The target was a muconolactone isomerase domain-containing protein from Actinomycetes.

Target sequence: MPTFMVIATFDPETDLPQMKSVIAEEVAQVKVLQGEGRLTSLHISSARGTVFLGILAEDAAEAQATVQTLPMAKWWAIDVYPTDQPPA

Starting minibinder: MSESEEEFFEELFKFLDRLIEEAEKELKKNSSEEFIESLVEDFEEKIFEFLEEHGYGDVDDPDSEAYILKKYAAIYIYINVKKLAAAR

Backbone model:
């Protein structure tokens, strides 16, 4: 199953009260995706408002759908990059 | 969310709001993008300390809930600070 690198950049117009209200749910959903093995890597550049997610999925559409389960995804500009499968 | 988790997040966001107030004062001195990045990095250290003081271990472990919460809280500050800088 391929891995996709997903780059998620927060919109400058992010609704800050709503962001605050879902931060606990966001952290919980990250842990769910990690526990399911669907989120294989997570890197956050806080000073640039950018989230980098490694996603196991059948195709780019599924990778995007997986990322869209995160409550904060509604404020993201999302770019999905196919990558090679890791060596066995 | 449990009542104790609600109280924790209330305290966290009060703390983050105080950091944003500090940032507003610092932005009077310098509002360059490089300075904003350094402020967010400084505040990330303060969020780390806050989480440790409230019993969250493993804040340095990138797979921990505490680390992920720290990084999202720092993004919340970043977006606030960028909005403050744009309004000046």
């Amino acid at each position: 199953m391929p891995t996709f690198m997903v780059i998620a950049t927060f919109d400058p117009e992010t609704d800050l009260p709503q962001m605050k209200s879902v931060i606990a749910e966001e952290v919980a959903q990250v842990k769910v995706l990690q526990g399911e093995g669907r989120l294989t890597s997570l890197h956050i550049s806080s000073a640039r408002g950018t989230v980098f997610l490694g996603i196991l999925a059948e195709d780019a559409a599924e990778a995007q759908a997986t990322v869209q389960t995160l409550p904060m995804a509604k404020w993201w500009a999302i770019d999905v990059y196919p990558t090679d499968q890791p060596p066995a | 969310m449990s009542e104790s988790e609600e109280e924790f997040f209330e305290e966290l966001f009060k703390f983050l709001d105080r950091l944003i107030e500090e940032a507003e004062k610092e932005l009077k001195k310098n509002s360059s993008e490089e300075f904003i990045e350094s402020l967010v990095e400084d505040f990330e250290e303060k969020i780390f300390e806050f989480l440790e003081e409230h019993g969250y271990g493993d804040v340095d472990d990138p797979d921990s809930e505490a680390y992920i919460l720290k990084k999202y809280a720092a993004i919340y500050i970043y977006i606030n600070v960028k909005k403050l800088a744009a309004a000046r």

All structures and binding outcomes described here were predicted by computation, and none was measured.

The first design combined E44A and L69D, and it was predicted to impair binding severely. Binder E44 had only grazed target S46, whereas L69, on the binder's third helix, had rested against target I23 and V27. No reliable pose emerged for the variant. A carboxylate facing those hydrophobic side chains was the likelier culprit, though the substitutions were not tested separately.

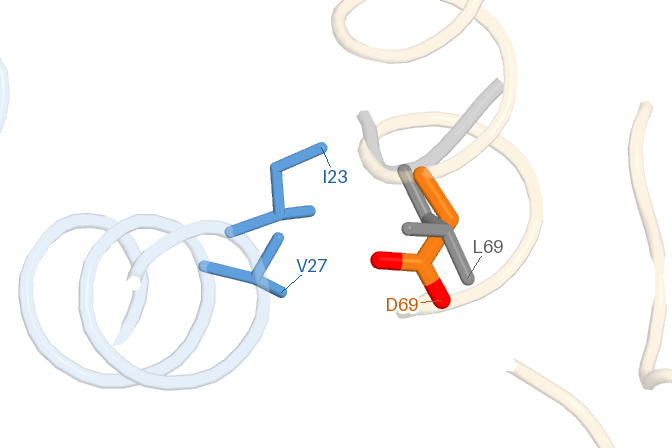
L69D beside target I23 and V27, with the old side chain in gray, the new one in orange and target residues in blue. The close-ups each come from a single predicted structure, whose polar contacts are dashed; the description keeps to bonds found in a majority of the models.

With A74F and Y76L in the third helix, the modelled interaction got much weaker. F74 made fuller contact with target S46 than alanine had. L76 kept target M19 and K20 and picked up I23, but lost the tyrosine's contact with target L16. Binder E37 also stopped packing against target A47 and R48, so the added bulk at 74 may have displaced the neighboring helix.

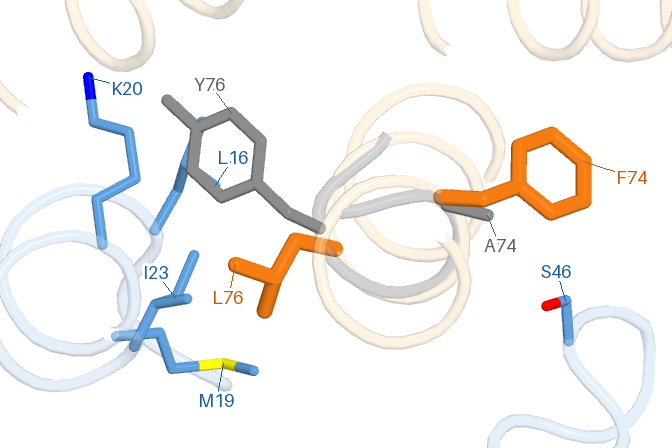
Y76L and A74F with target L16, M19, K20, I23 and S46.

Pairing K71Y with I75H was predicted to destabilize the complex greatly. Binder K71 had hydrogen-bonded to the backbone of target I44 and, through its own backbone, to S46. Tyrosine retained only packing against I44. H75 bonded to the target's S46 backbone but lost I44, and its polar ring probably suited the hydrophobic surface of F10 and M19 poorly.

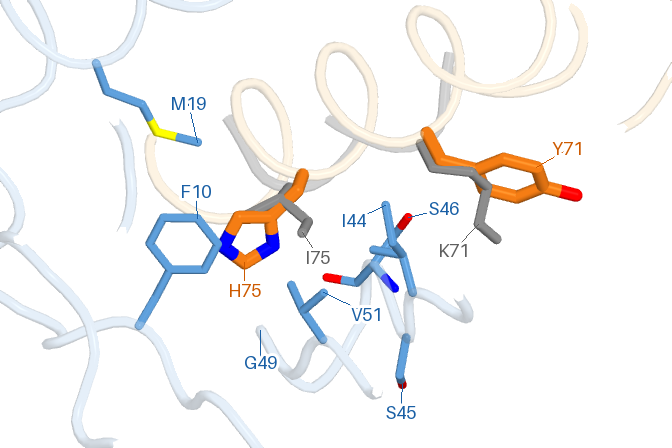
I75H and K71Y among target F10, M19, I44, S46 and G49.

A design carrying E37Y, I75F and I79V underperformed in silico. On the binder's second helix, Y37 kept target A47 but gave up the salt bridge to R48. F75 left target M19 and reached T50 and V51, while V79 kept F10, L16 and M19 but lost T14. The phenylalanine may have been too large, despite its wider reach.

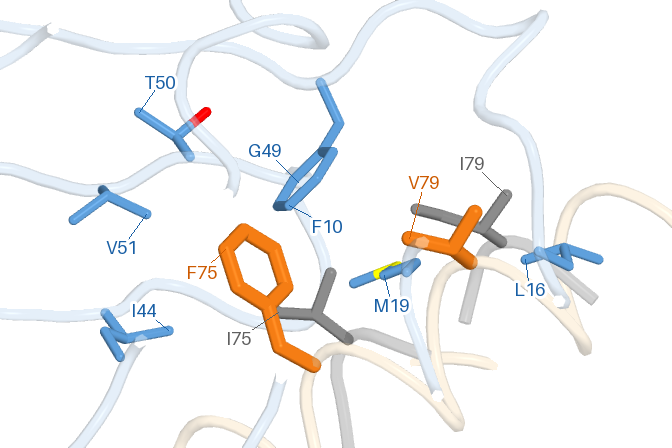
I75F and I79V with target F10, L16, M19, I44, T50 and V51.

E37D, S64E and L69F together were predicted to impair binding badly. The shorter D37 still formed a salt bridge with target R48 but no longer packed against it or A47. Loop residue E64 found a hydrogen bond to target Q34, and F69 added A24. Meanwhile, binder V40 lost target A47 and binder D63 lost its backbone bond to K31, suggesting that the new contacts came with a poorer overall fit.

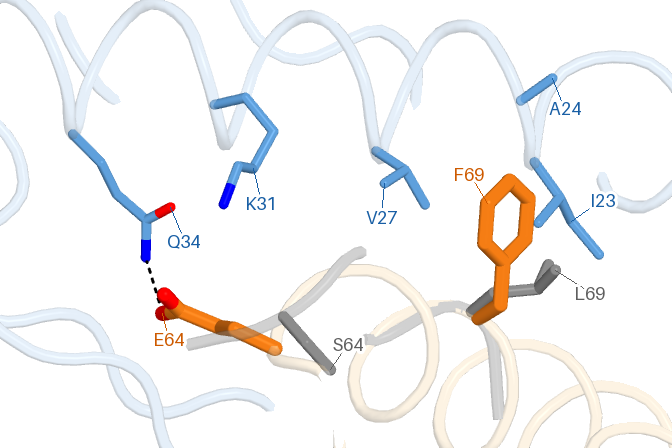
L69F and S64E near target I23, A24, V27, K31 and Q34.

The modelled interaction got weaker with D63R, S64A and Y76L. In the binder's loop, R63 preserved the backbone bond to target K31, and position 64 still had no lasting contact. Leucine at 76 again fell short of target L16. That repeated loss pointed to a need for the tyrosine's reach, although the charge reversal near K31 could also have contributed.

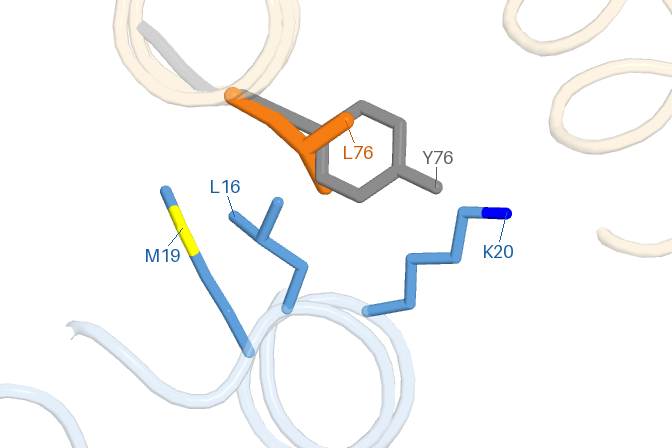
Y76L with target L16, M19 and K20.

Substituting E37M and E44N in the second helix left predicted binding essentially unchanged. Neither new side chain held on to the target, so the salt bridge to target R48 appeared dispensable. Binder K71 also lost its hydrogen bonds, perhaps offset by new packing of binder I68 on target V30, Y76 on I23 and Y78 on S46.

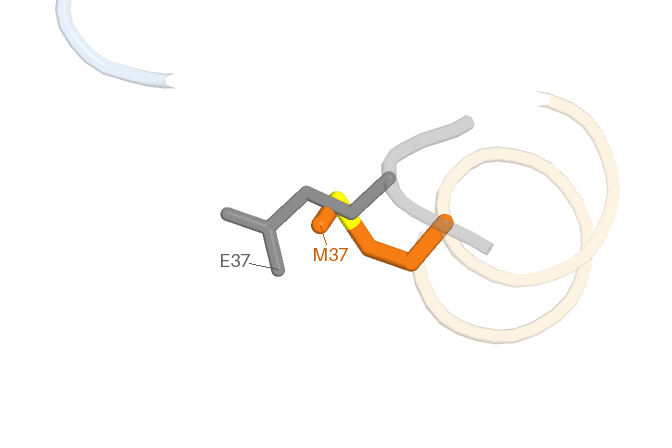
E37M, with the old binder laid onto the new pose and no target residue close enough to draw.

The combination of E37Q, A73S and K83Q was predicted to improve binding. Q37 kept the packing against target A47 and R48, trading the salt bridge for a hydrogen bond. S73 lost alanine's faint contact with target I23. Near the end of the third helix, Q83 let go of target E13, kept L16 and bonded to the backbone of P12 as well as T14. An amide, able to donate and accept hydrogen bonds, plausibly suited that loop, but no substitution could be credited alone. All three were carried forward.

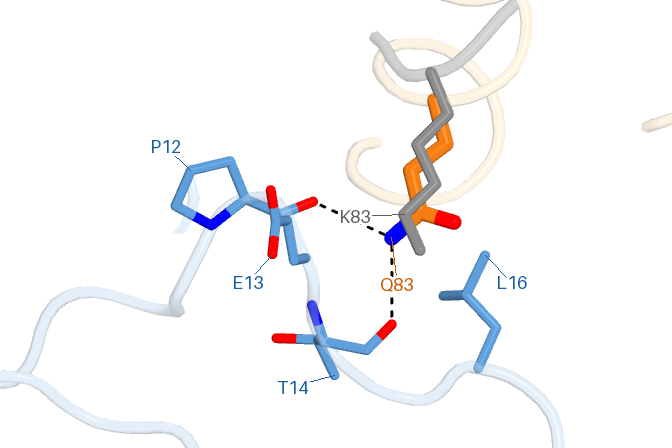
K83Q against target P12, E13, T14 and L16.

Adding I75V and I79V was predicted to stabilize the complex further. V75 kept target F10 and S46, exchanging M19 and I44 for G49. V79 kept target F10, L16 and M19 and gained T14, while binder Y72 picked up V30. Removing one carbon from each side chain may have let the helix settle more snugly. This became the best design so far and the basis for what followed.

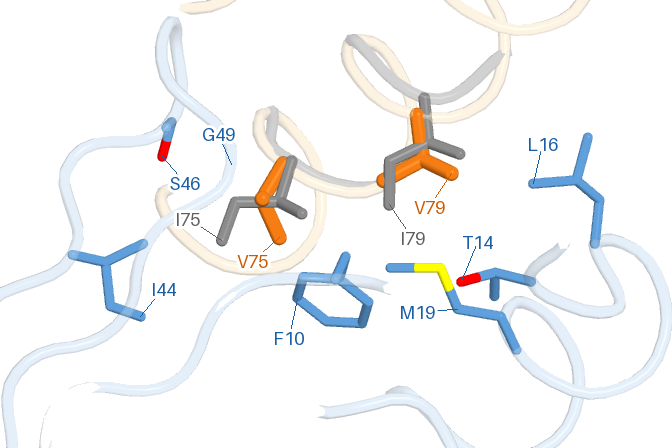
I75V and I79V with target F10, T14, L16, M19, I44, S46 and G49.

With V75A and Y78N, the design underperformed in silico. A75 lost target F10 and only brushed M19, I44 and S46. Binder Y78 had covered the target's A47–G49 turn, whereas asparagine made backbone hydrogen bonds to A47 and G49. These apparently could not make up for the lost packing.

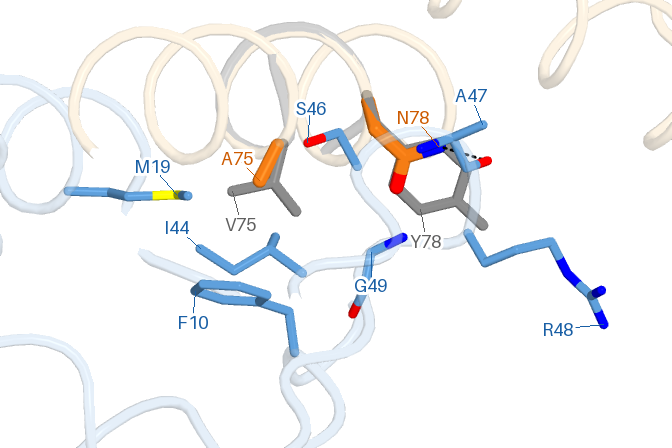
Y78N and V75A near target F10, M19, I44 and S46 through G49.

F13T, E41D and I68L were predicted to impair binding. On the binder's first helix, T13 kept target K20 but lost I23, and D41 remained as marginal against target A47 as glutamate had been. L68 held target V27 and V30 but swapped L42 for K31. Reduced hydrophobic coverage at 13 or 68 could have explained the decline.

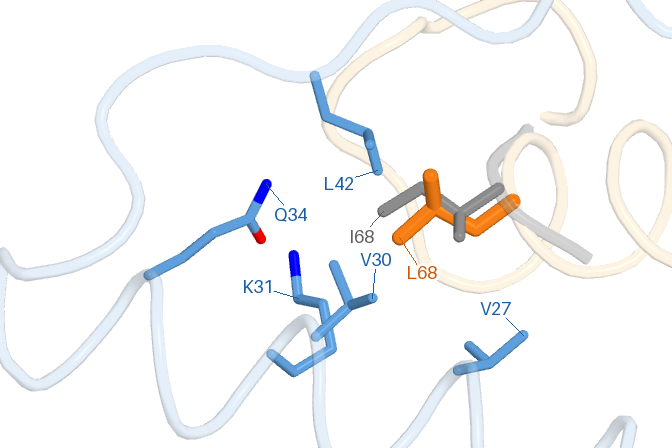
I68L with target V27, V30, K31, Q34 and L42.

V75A with N80A performed about as well in silico as the best design so far. A75 packed only against target S46, and A80 touched target L16 just as asparagine had. Since alanine at 75 was tolerated here, Y78N looked the more likely cause of the earlier loss.

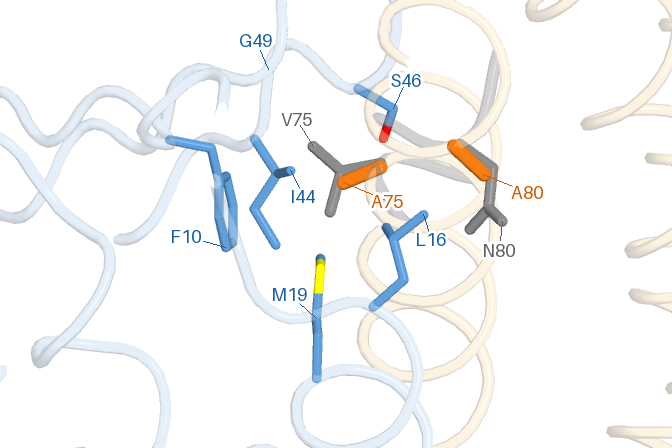
V75A and N80A with target F10, L16, M19, I44, S46 and G49.

Combining E41H, I68Y and Y78F made little difference to the modelled interaction. H41 had no stable contact. Y68 retained target V27, V30 and L42 and added a hydrogen bond to Q34, without a net benefit. F78 covered target A47, R48 and G49 as tyrosine had, suggesting that the ring mattered more than the hydroxyl.

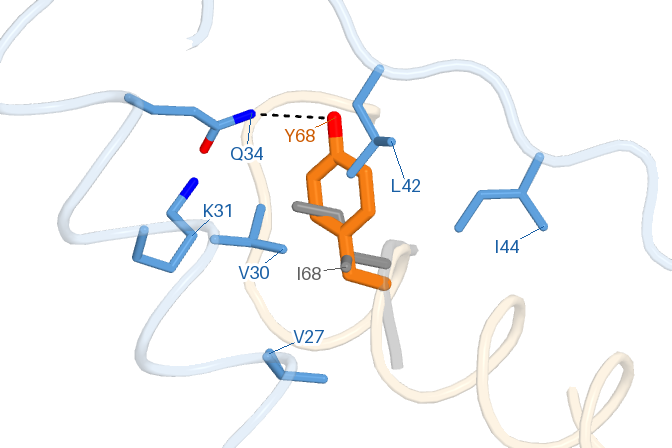
I68Y beside target V27, V30, K31, Q34, L42 and I44.

Predicted binding held steady with Y72L and V75A. Binder Y72 had hydrogen-bonded to target E26 and packed against E26, V30, I44 and M72. Leucine kept only the packing on E26 and I44, and A75 again kept only S46. The contacts did not explain why so much could be lost at so little cost.

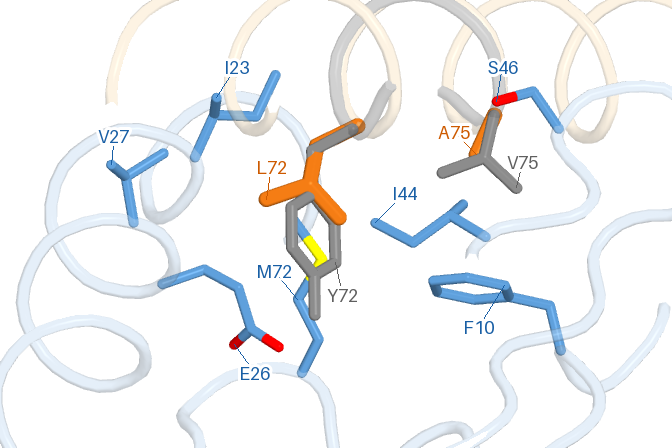
Y72L and V75A with target F10, I23, E26, V27, I44, S46 and M72.

The binder substitutions L16I, Y78F and V79M were predicted to destabilize the complex sharply. Position 16 lost only a glancing contact with target I23. M79 kept target F10 and M19 but lost T14 and L16, while F78 shifted from R48 and G49 toward S46. Because Y78F had been tolerated before, the long methionine was the main suspect, possibly disturbing how the helix sat.

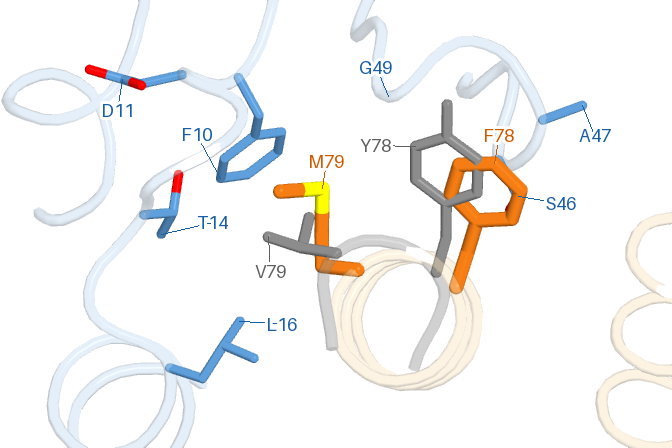
V79M and Y78F near target F10, T14, L16, S46, A47 and G49.

A design with F9P, L69V and Y76V underperformed by a wide margin in silico. P9 abandoned target A24, and proline may also have strained the binder's first helix. V69 moved from target V27 to I23. V76 kept target M19 and K20 but lost I23 and, like the leucine tried there, L16.

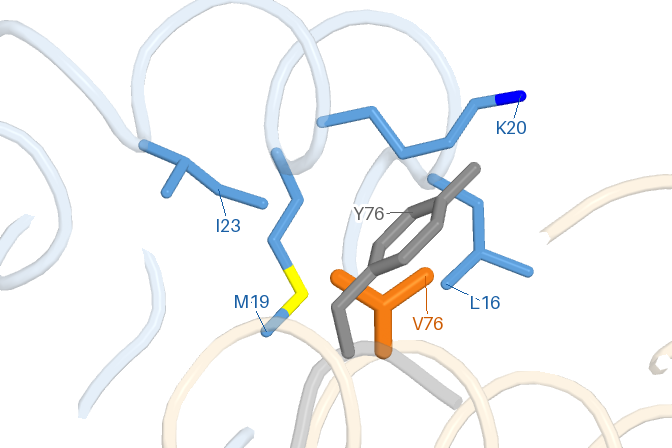
Y76V with target L16, M19, K20 and I23.

The modelled interaction got far weaker with F9V, E65D and K71W. V9 hardly reached target A24, and D65 exchanged packing on target V27 for a salt bridge with K31. W71, like the earlier tyrosine, packed against target I44 without lysine's hydrogen bonds. Binder Q37 and V40 also came away from target A47. Since those bonds had once been lost without penalty, aromatic bulk at 71 may have been the greater problem.

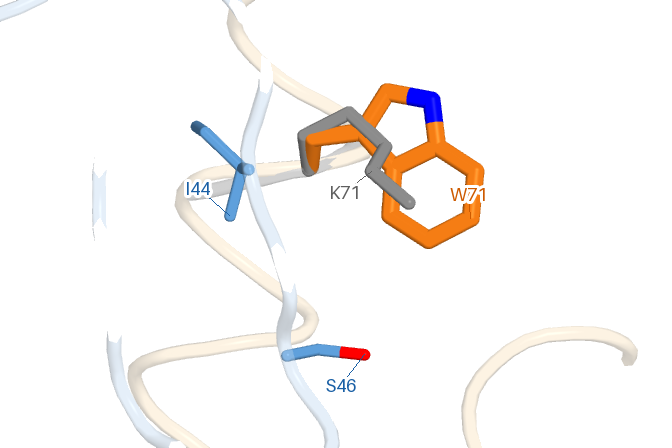
K71W beside target I44 and S46.

S38N and V81L had no appreciable effect on predicted binding. Neither binder position engaged the target consistently before or after, and the only new contact was between binder V40 and target S46.

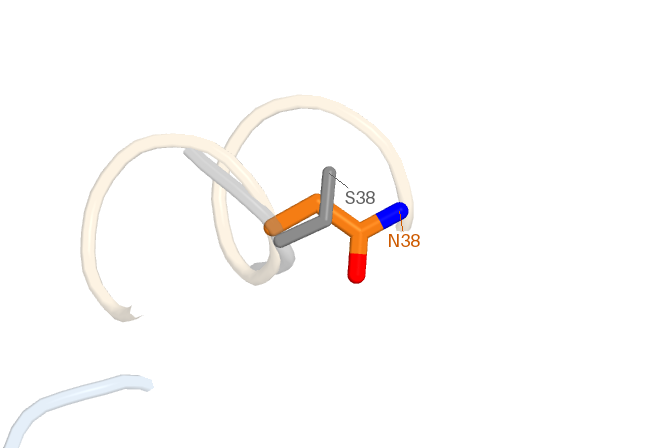
S38N, with no target residue close enough to draw.

L69A with Y72L was likewise neutral in silico. A69 only skimmed target V27, and L72 again kept E26 and I44 while giving up the hydrogen bond. New peripheral contacts, including binder E65 with target K31, may have compensated. Position 69 evidently could accept a small side chain, at least alongside L72.

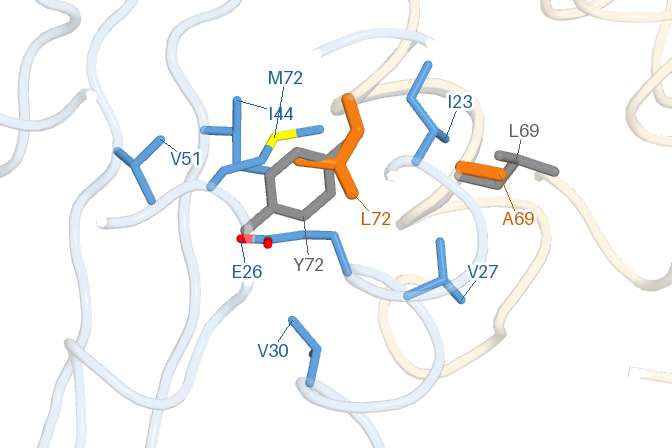
Y72L and L69A with target I23, E26, V27, V30, I44, V51 and M72.

The best design overall carried E37Q, A73S, I75V, I79V and K83Q. It outperformed the starting binder in silico, and its interface was predicted with confidence.

Final sequence: MSESEEEFFEELFKFLDRLIEEAEKELKKNSSEEFIQSLVEDFEEKIFEFLEEHGYGDVDDPDSEAYILKKYSAVYIYVNVKQLAAAR

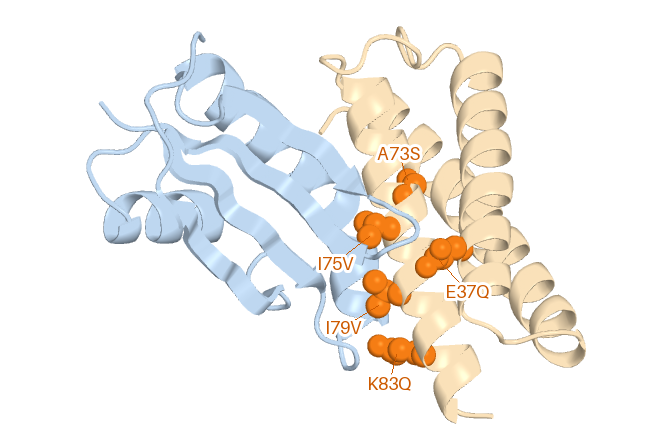
The whole final complex, with the target in pale blue, the binder in pale orange and side chains that differ from the start as orange spheres.

The predictions favored a binder whose third helix carried the interface with closely fitted hydrophobic side chains, though grouped substitutions made each preference an inference. Valines at binder 75 and 79 suited the surface around target F10, with alanine tolerated at 75. Tyrosine at 76 spanned target L16 to I23, and an aromatic ring at 78 covered the A47–G49 turn. Isoleucine or tyrosine at 68 reached target V27, V30 and L42, leucine or alanine fitted at 69, and tyrosine or leucine served at 72. Around this core, the predictions favored keeping binder F9, F13 and K71, with glutamines at 37 and 83 facing target R48 and the P12–T14 backbone.

The changes to avoid, going by the weaker predicted complexes, were aspartate, phenylalanine or valine at binder 69, rings at 71, 74 or 75, shorter side chains at 76, asparagine at 78 and methionine at 79. Extra hydrogen bonds and salt bridges did not reliably improve predicted binding when packing suffered.